The target is a Rha family transcriptional regulator from Pseudomonadota.

Target sequence: MTPLKKAIFVFGREHIAQAAGVSSPSLVSHWVRRGVPPKHCKAIEKATDGLVTAHDLRPDIFPTPDNLPTEVNQ

Starting nanobody (VHH), numbered sequentially: QVQLVESGGGLVQAGGSLRLSCAASGRISSDNDMGWFRQAPGKEREFVAVVDDDGSFIDYAHSVKGRFTISRDNAKNTVYLQMNSLKPEDTAVYYCAVYDFDDDTENGYYWGQGTQVTVSS

The two are predicted to dock like this:
């Protein structure tokens, strides 16, 4: 259920790896367990056209100013 | 190895409805997403919908939001796509996909064979 898992499902590990400038899709799978390195979050956001944001990936690093609460899915 | 079998495609008039099903067999870890992609003639494959392993996260492509509903039945390892208010633009081959997040060694996606959906005006 992580934002990175959504990005991987929609775009594939290879697309995410290419956007981050890493040579191995398996590094993207490691990020699922360990967190996305902050230096890659903006590139992933851009590559997904904002489907996942840098804030979604690392909220401890990229705060979202004054956002409305996320709507609860029903 | 995971095998996926889609069903429920066909020909339907614009404004009509179809329900796609995809049954997964074989070993799938508990940490997975299921979903649907589609590919229209002459176009690249595009994302349609995704649901996570316990159903708590669901998302849709903008073009289908409000018309399509994804669901899954984990007892049957089956994912569904209810497609309402169909438009000719929805005409495509629809592919079921499973992504297994615990399989670091070989696999991203497992894909079905696809099922044709044709929406006539």

All structures and effects on binding described here are computed rather than measured.

## Round 1: S56→A

If S56→A goes ahead in CDR2, the incumbent (here the starting design) is predicted to be roughly matched as a binder. Neither version can be placed reliably on the target, so contacts offer no explanation. S56 stays.

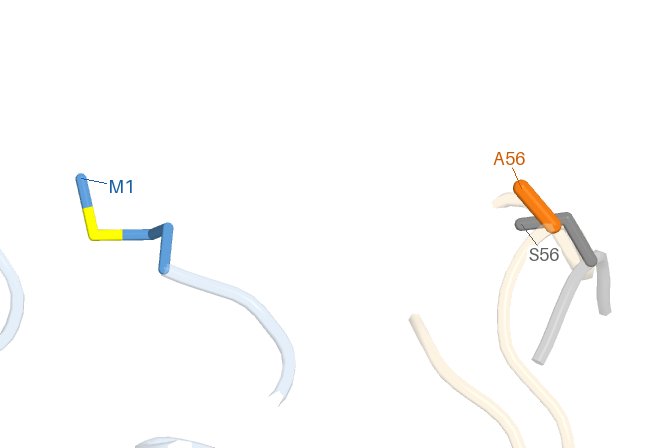
S56→A with target M1, showing the old side chain in gray, the new one in orange and the target in blue. Here and below, any dashes link polar atoms that lie close in one sampled model; the text counts only contacts that most of the models share.

## Round 2: Y99→W

Y99→W, in CDR3, is likely a setback. Tryptophan is bulkier and lacks the tyrosine hydroxyl, but with both binding modes uncertain, the loss cannot be traced to a contact. Y99 stays.

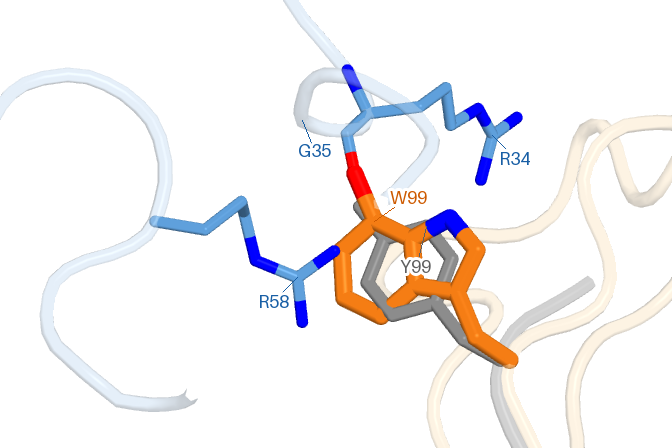
Y99→W with target R34, G35 and R58, the old binder superposed on the new pose.

## Round 3: S56→L

S56→L is predicted to be about equivalent to the incumbent. The serine has no reliable placement, and the leucine finds no lasting partner on the target. Neither a small nor a larger nonpolar group appears useful here, and S56 is kept.

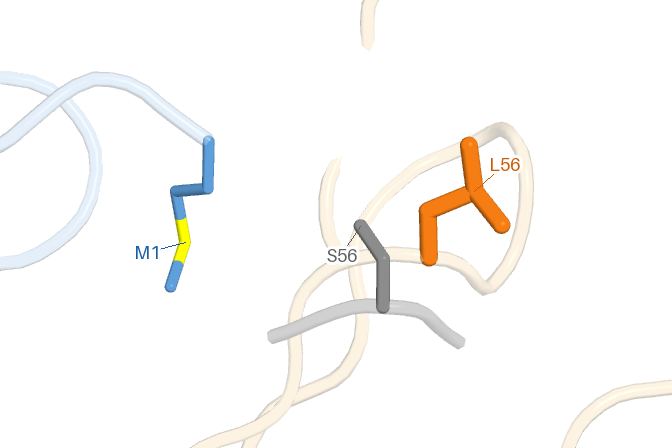
S56→L with target M1.

## Round 4: D102→S + G108→N

If D102→S + G108→N goes ahead in CDR3, the incumbent is expected to be outperformed. A previously uncertain complex now takes a defined arrangement, in which N108 grazes target R13 and S102 makes no persistent contact. Removing a charge or replacing a flexible glycine may settle the loop, but the effects cannot be separated. Both mutations are carried forward.

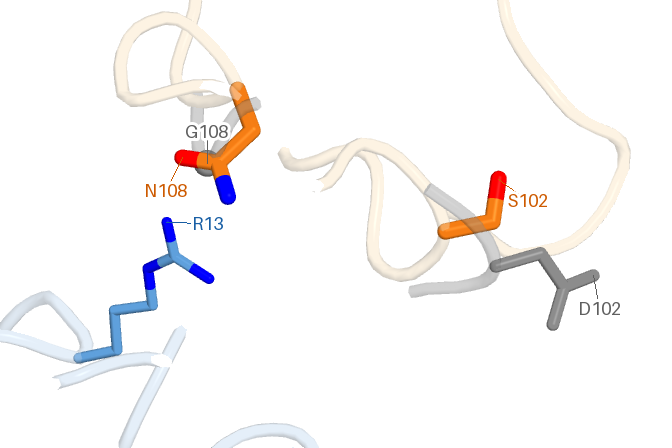
D102→S + G108→N with target R13.

## Round 5: D52→N

D52→N, in CDR2, is likely an improvement. The aspartate only brushes target M1, and the similarly sized, neutral asparagine has no consistent partner, so direct contacts do not account for the gain. N52 joins the incumbent.

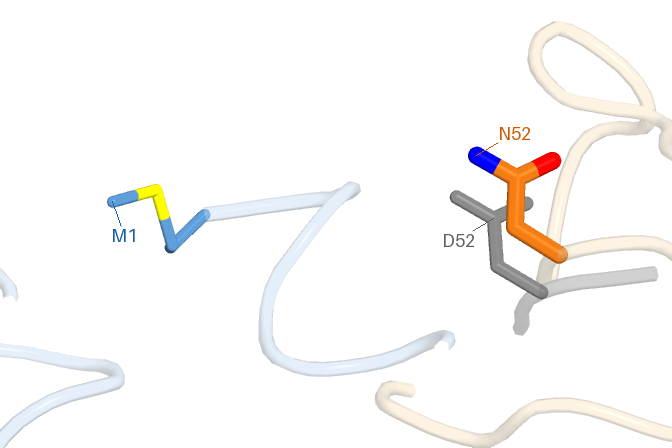
D52→N with target M1.

## Round 6: D59→Y

Against the incumbent, D59→Y is predicted to be weaker. In CDR2, D59 lies against target K6 and forms a salt bridge with it. Tyrosine still meets K6 and reaches target L51, but cannot pair with the charge.

Elsewhere, binder Y109 gains a hydrogen bond to the backbone of target I8, while the backbone of binder D104 loses its bond to target R13. The new contacts apparently fail to repay these losses, and D59 stays.

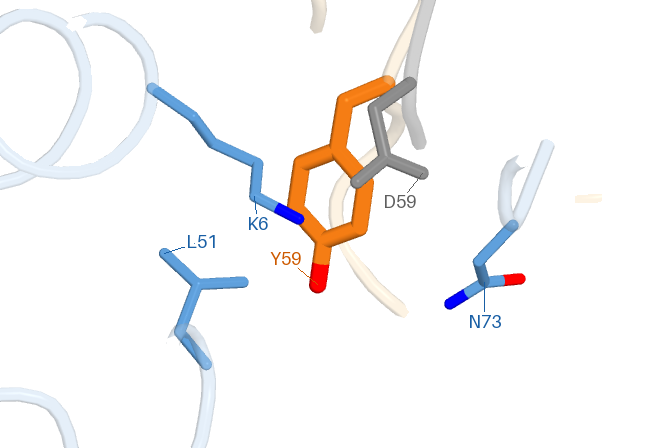
D59→Y with target K6, L51 and N73.

## Round 7: Y99→F

If Y99→F is made, the incumbent is predicted to remain by far the better binder. Y99 rests against target I8, whereas the variant has no dependable placement. Only the hydroxyl is removed, which suggests that it matters, although the contacts show no hydrogen bond from it to the target. Given the tryptophan result, an aromatic ring alone seems insufficient. Y99 is retained.

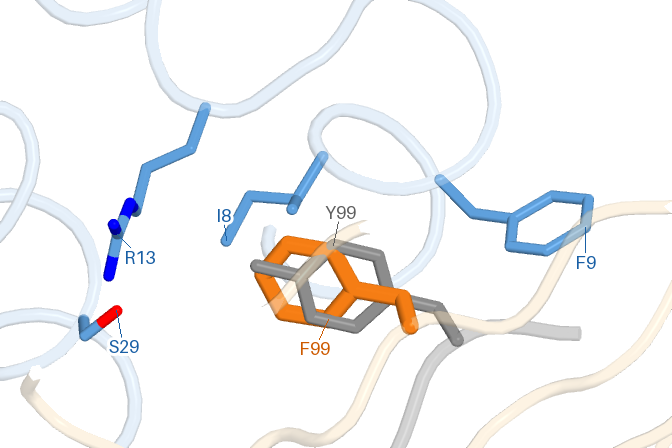
Y99→F with target I8, F9, R13 and S29.

## Round 8: Y109→N

Y109→N is likely a major setback. This CDR3 tyrosine both leans on target F9 and hydrogen-bonds to its backbone; with asparagine, the binding mode becomes uncertain. Asparagine can form hydrogen bonds, but probably lacks the reach and ring surface needed here. Y109 stays.

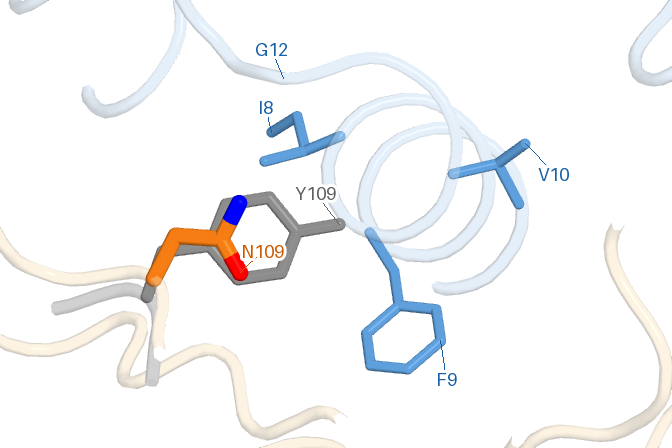
Y109→N with target I8, F9, V10 and G12.

## Round 9: F101→M

F101→M is computed to be much weaker than the incumbent. In CDR3, F101 sits against target K5 and I8, and its backbone hydrogen-bonds to target R33. The methionine variant cannot be positioned with confidence, suggesting that a flexible hydrophobic chain is a poor substitute for a flat, rigid ring. F101 stays.

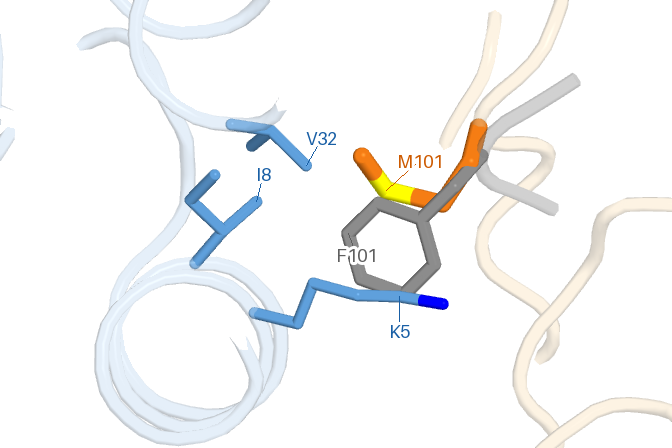
F101→M with target K5, I8 and V32.

## Round 10: D31→E + F57→Q

If D31→E + F57→Q goes ahead, the incumbent is expected to remain the better binder. In CDR1, D31 forms a salt bridge with target K5 that the longer glutamate does not keep. In CDR2, F57 lies against target K6, whereas glutamine meets target M1 instead.

Binder D33 picks up a salt bridge with K5, and binder D104 loses contact with target S29. Either mutation could be responsible for the decline, and neither is kept.

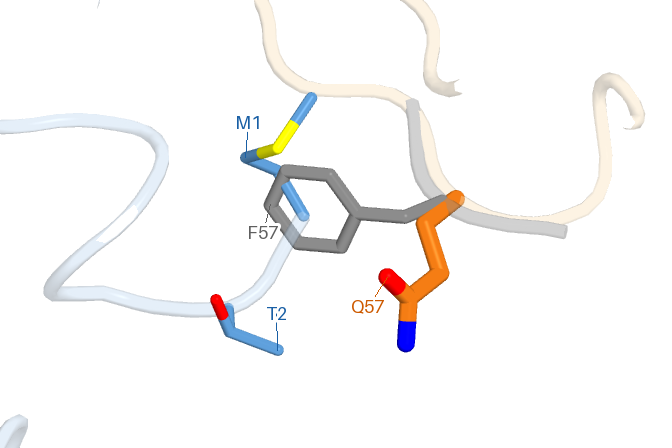
F57→Q with target M1 and T2, the old binder superposed on the new pose.

## Round 11: G35→Y

G35→Y, in CDR1, is likely a large setback. The glycine lightly touches target F9, and the tyrosine variant has no well-defined binding mode. A plausible reading is that the absence of a side chain leaves room for the F9 ring. G35 stays.

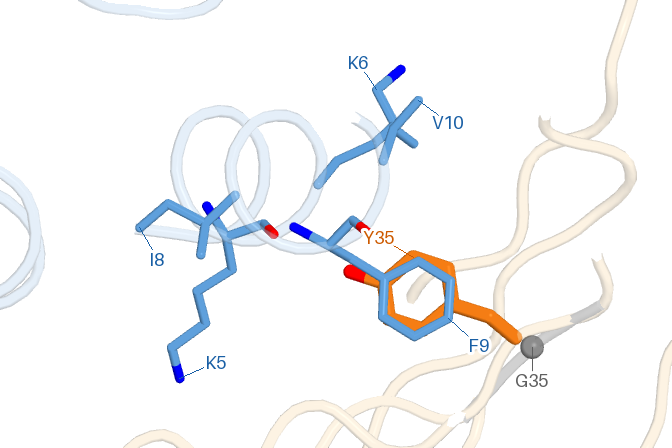
G35→Y with target K5, K6, I8, F9 and V10, the variant superposed on the earlier design's pose.

## Round 12: A97→L

Compared with the incumbent, A97→L is predicted to be far weaker. At the base of CDR3, alanine fits against target F9; with leucine, no reliable complex emerges. As at position 35, added bulk probably crowds F9, even though leucine is chemically suited to a nonpolar partner. A97 is kept.

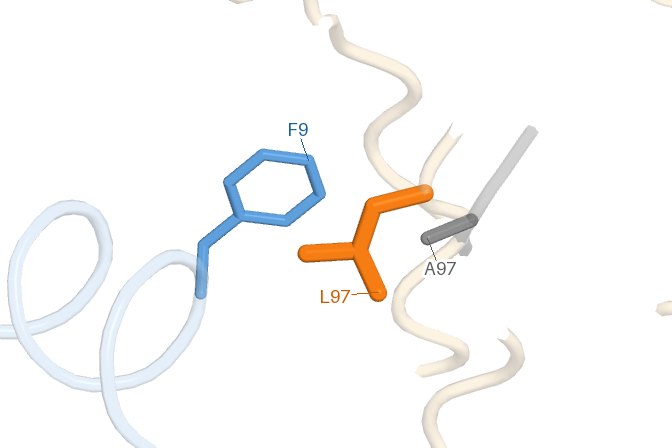
A97→L with target F9.

## Round 13: G35→K + F57→Y

If G35→K + F57→Y is made, the incumbent is predicted to be much the better binder. G35 skims target F9 and F57 contacts target K6, but the variant's placement is unresolved. Lysine may crowd F9, as proposed for tyrosine at position 35, although the added hydroxyl at 57 cannot be ruled out as a cause. Both mutations are dropped.

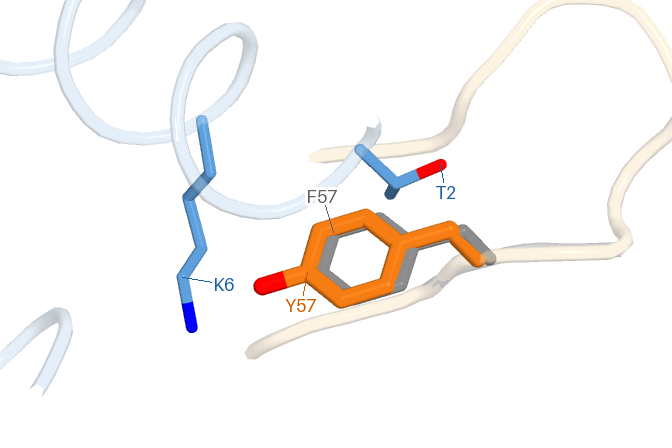
F57→Y with target T2 and K6, the variant superposed on the earlier design's pose.

## Round 14: F101→D

F101→D is likely a severe setback. The contacts of F101 with target K5, I8 and R33 give way to an uncertain binding mode. Aspartate could in principle pair with lysine or arginine, but this position seems to need a ring covering I8 and the hydrocarbon stem of K5. F101 stays.

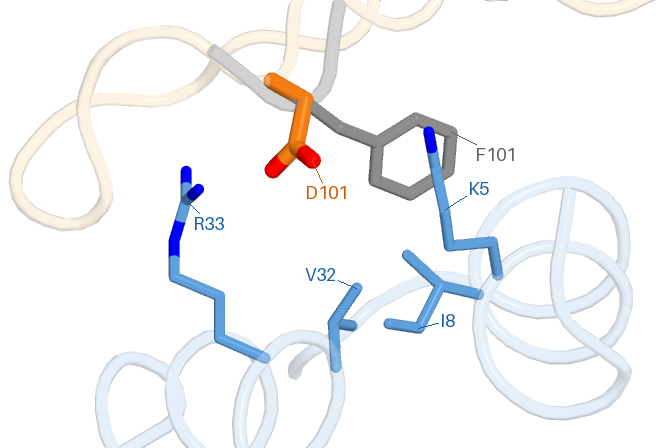
F101→D with target K5, I8, V32 and R33.

## Round 15: D33→W

D33→W is predicted to be far stronger than the incumbent. This CDR1 aspartate contacts only target F9, whereas tryptophan spreads across target T2, K5, K6 and F9, on successive turns of a helix. The broad indole probably covers that face well, while also removing a charge from beside the nonpolar F9 ring. W33 is carried forward.

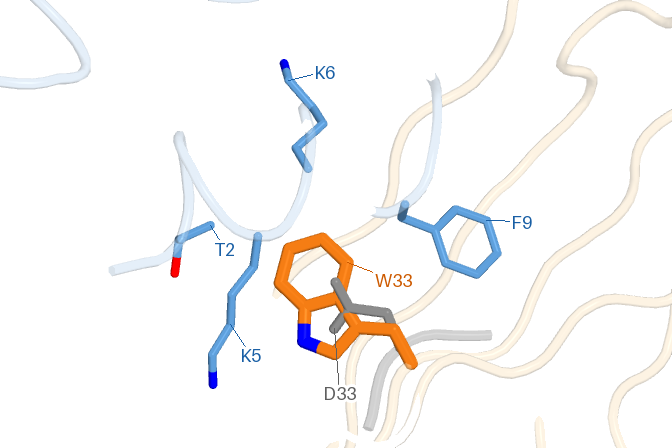
D33→W with target T2, K5, K6 and F9.

## Round 16: F101→Y

If F101→Y goes ahead, the incumbent is expected to be about matched. Tyrosine preserves the contacts with target K5 and I8 and the backbone hydrogen bond to target R33. It also hydrogen-bonds to the backbone of K5, while the backbone of binder D104 gains a bond to target S26. These additions bring no clear benefit, perhaps because they merely replace bonds to water. F101 is retained.

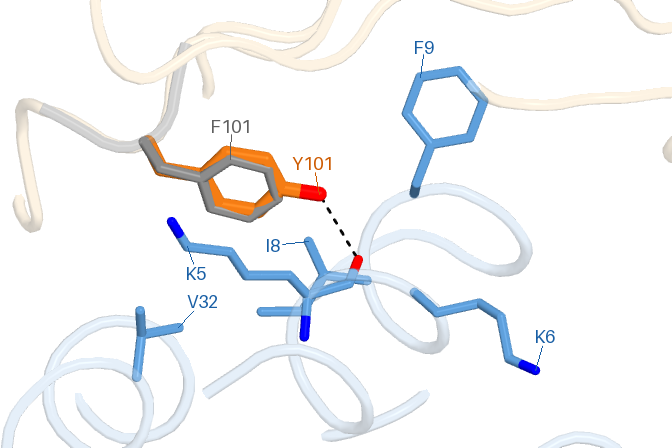
F101→Y with target K5, K6, I8, F9 and V32.

## Round 17: F101→L

F101→L is likely a major setback. Leucine still touches target K5, but loses target I8 and the backbone hydrogen bond to target R33. Binder F47 gains contact with target F9, while binder D104 parts from target H30 and binder N107 loses its hydrogen bond to target E14. Among the replacements tried, only tyrosine is tolerated, suggesting that an aromatic ring here holds CDR3 in place. F101 stays.

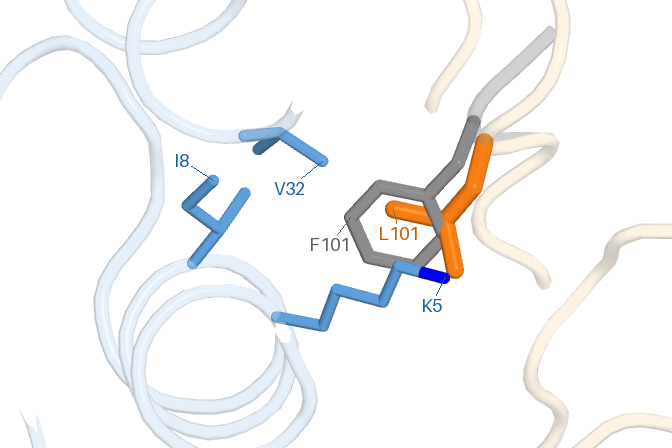
F101→L with target K5, I8 and V32.

## Round 18: Y109→S

Against the incumbent, Y109→S is modelled as weaker. Serine keeps neither the contact with target F9 nor the hydrogen bond to its backbone. Binder F47 comes against F9, but binder A97 loses it, and binder D104 separates from target S29 and H30. As with asparagine, a short polar side chain seems unable to replace tyrosine. Y109 stays.

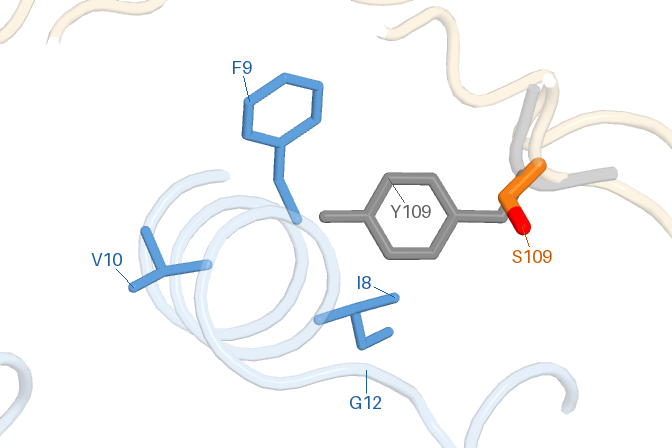
Y109→S with target I8, F9, V10 and G12.

## Final design

The best design carries D33→W + D52→N + D102→S + G108→N. It is predicted to bind far better than the starting nanobody, with moderate confidence in the modelled interface.

Final sequence: QVQLVESGGGLVQAGGSLRLSCAASGRISSDNWMGWFRQAPGKEREFVAVVNDDGSFIDYAHSVKGRFTISRDNAKNTVYLQMNSLKPEDTAVYYCAVYDFSDDTENNYYWGQGTQVTVSS

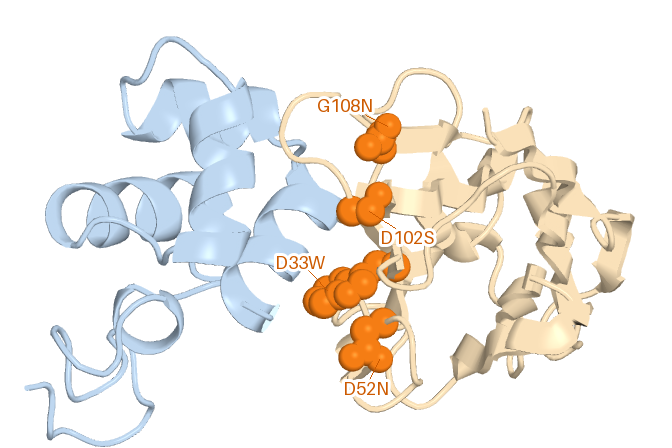
The final complex, with the target in pale blue, the binder in pale orange and side chains that differ from the start as orange spheres.

## What the target wants from a binder

The predictions favor an aromatic, nonpolar surface against the target helix bearing T2, K5, K6, I8, F9 and V10. Target F9 is central, surrounded by binder W33, F37, V50, A97, Y99 and Y109, while framework F37 and F47 cover target V10 and binder F57 meets target T2 and K6. The preferred side chains are tryptophan at 33, tyrosine at 99 and 109, and phenylalanine or tyrosine at 101. Small residues at 35 and 97 apparently leave space for F9.

Polar contacts complete the modelled interface. Binder D31 and D59 form salt bridges with target K5 and K6, respectively. The backbones of binder F101 and S102 hydrogen-bond to target R33, binder N107 bonds to target E14, and binder D104 rests against target S29 and H30. Binder N52 and the pair S102 and N108 are also favored, for less clear reasons, while the changes tried at 56 make little difference.

The predictions argue against adding bulk at 35 or 97, removing the rings at 101 or 109, dropping the hydroxyl at 99, or trading the salt bridge at 59 for extra packing.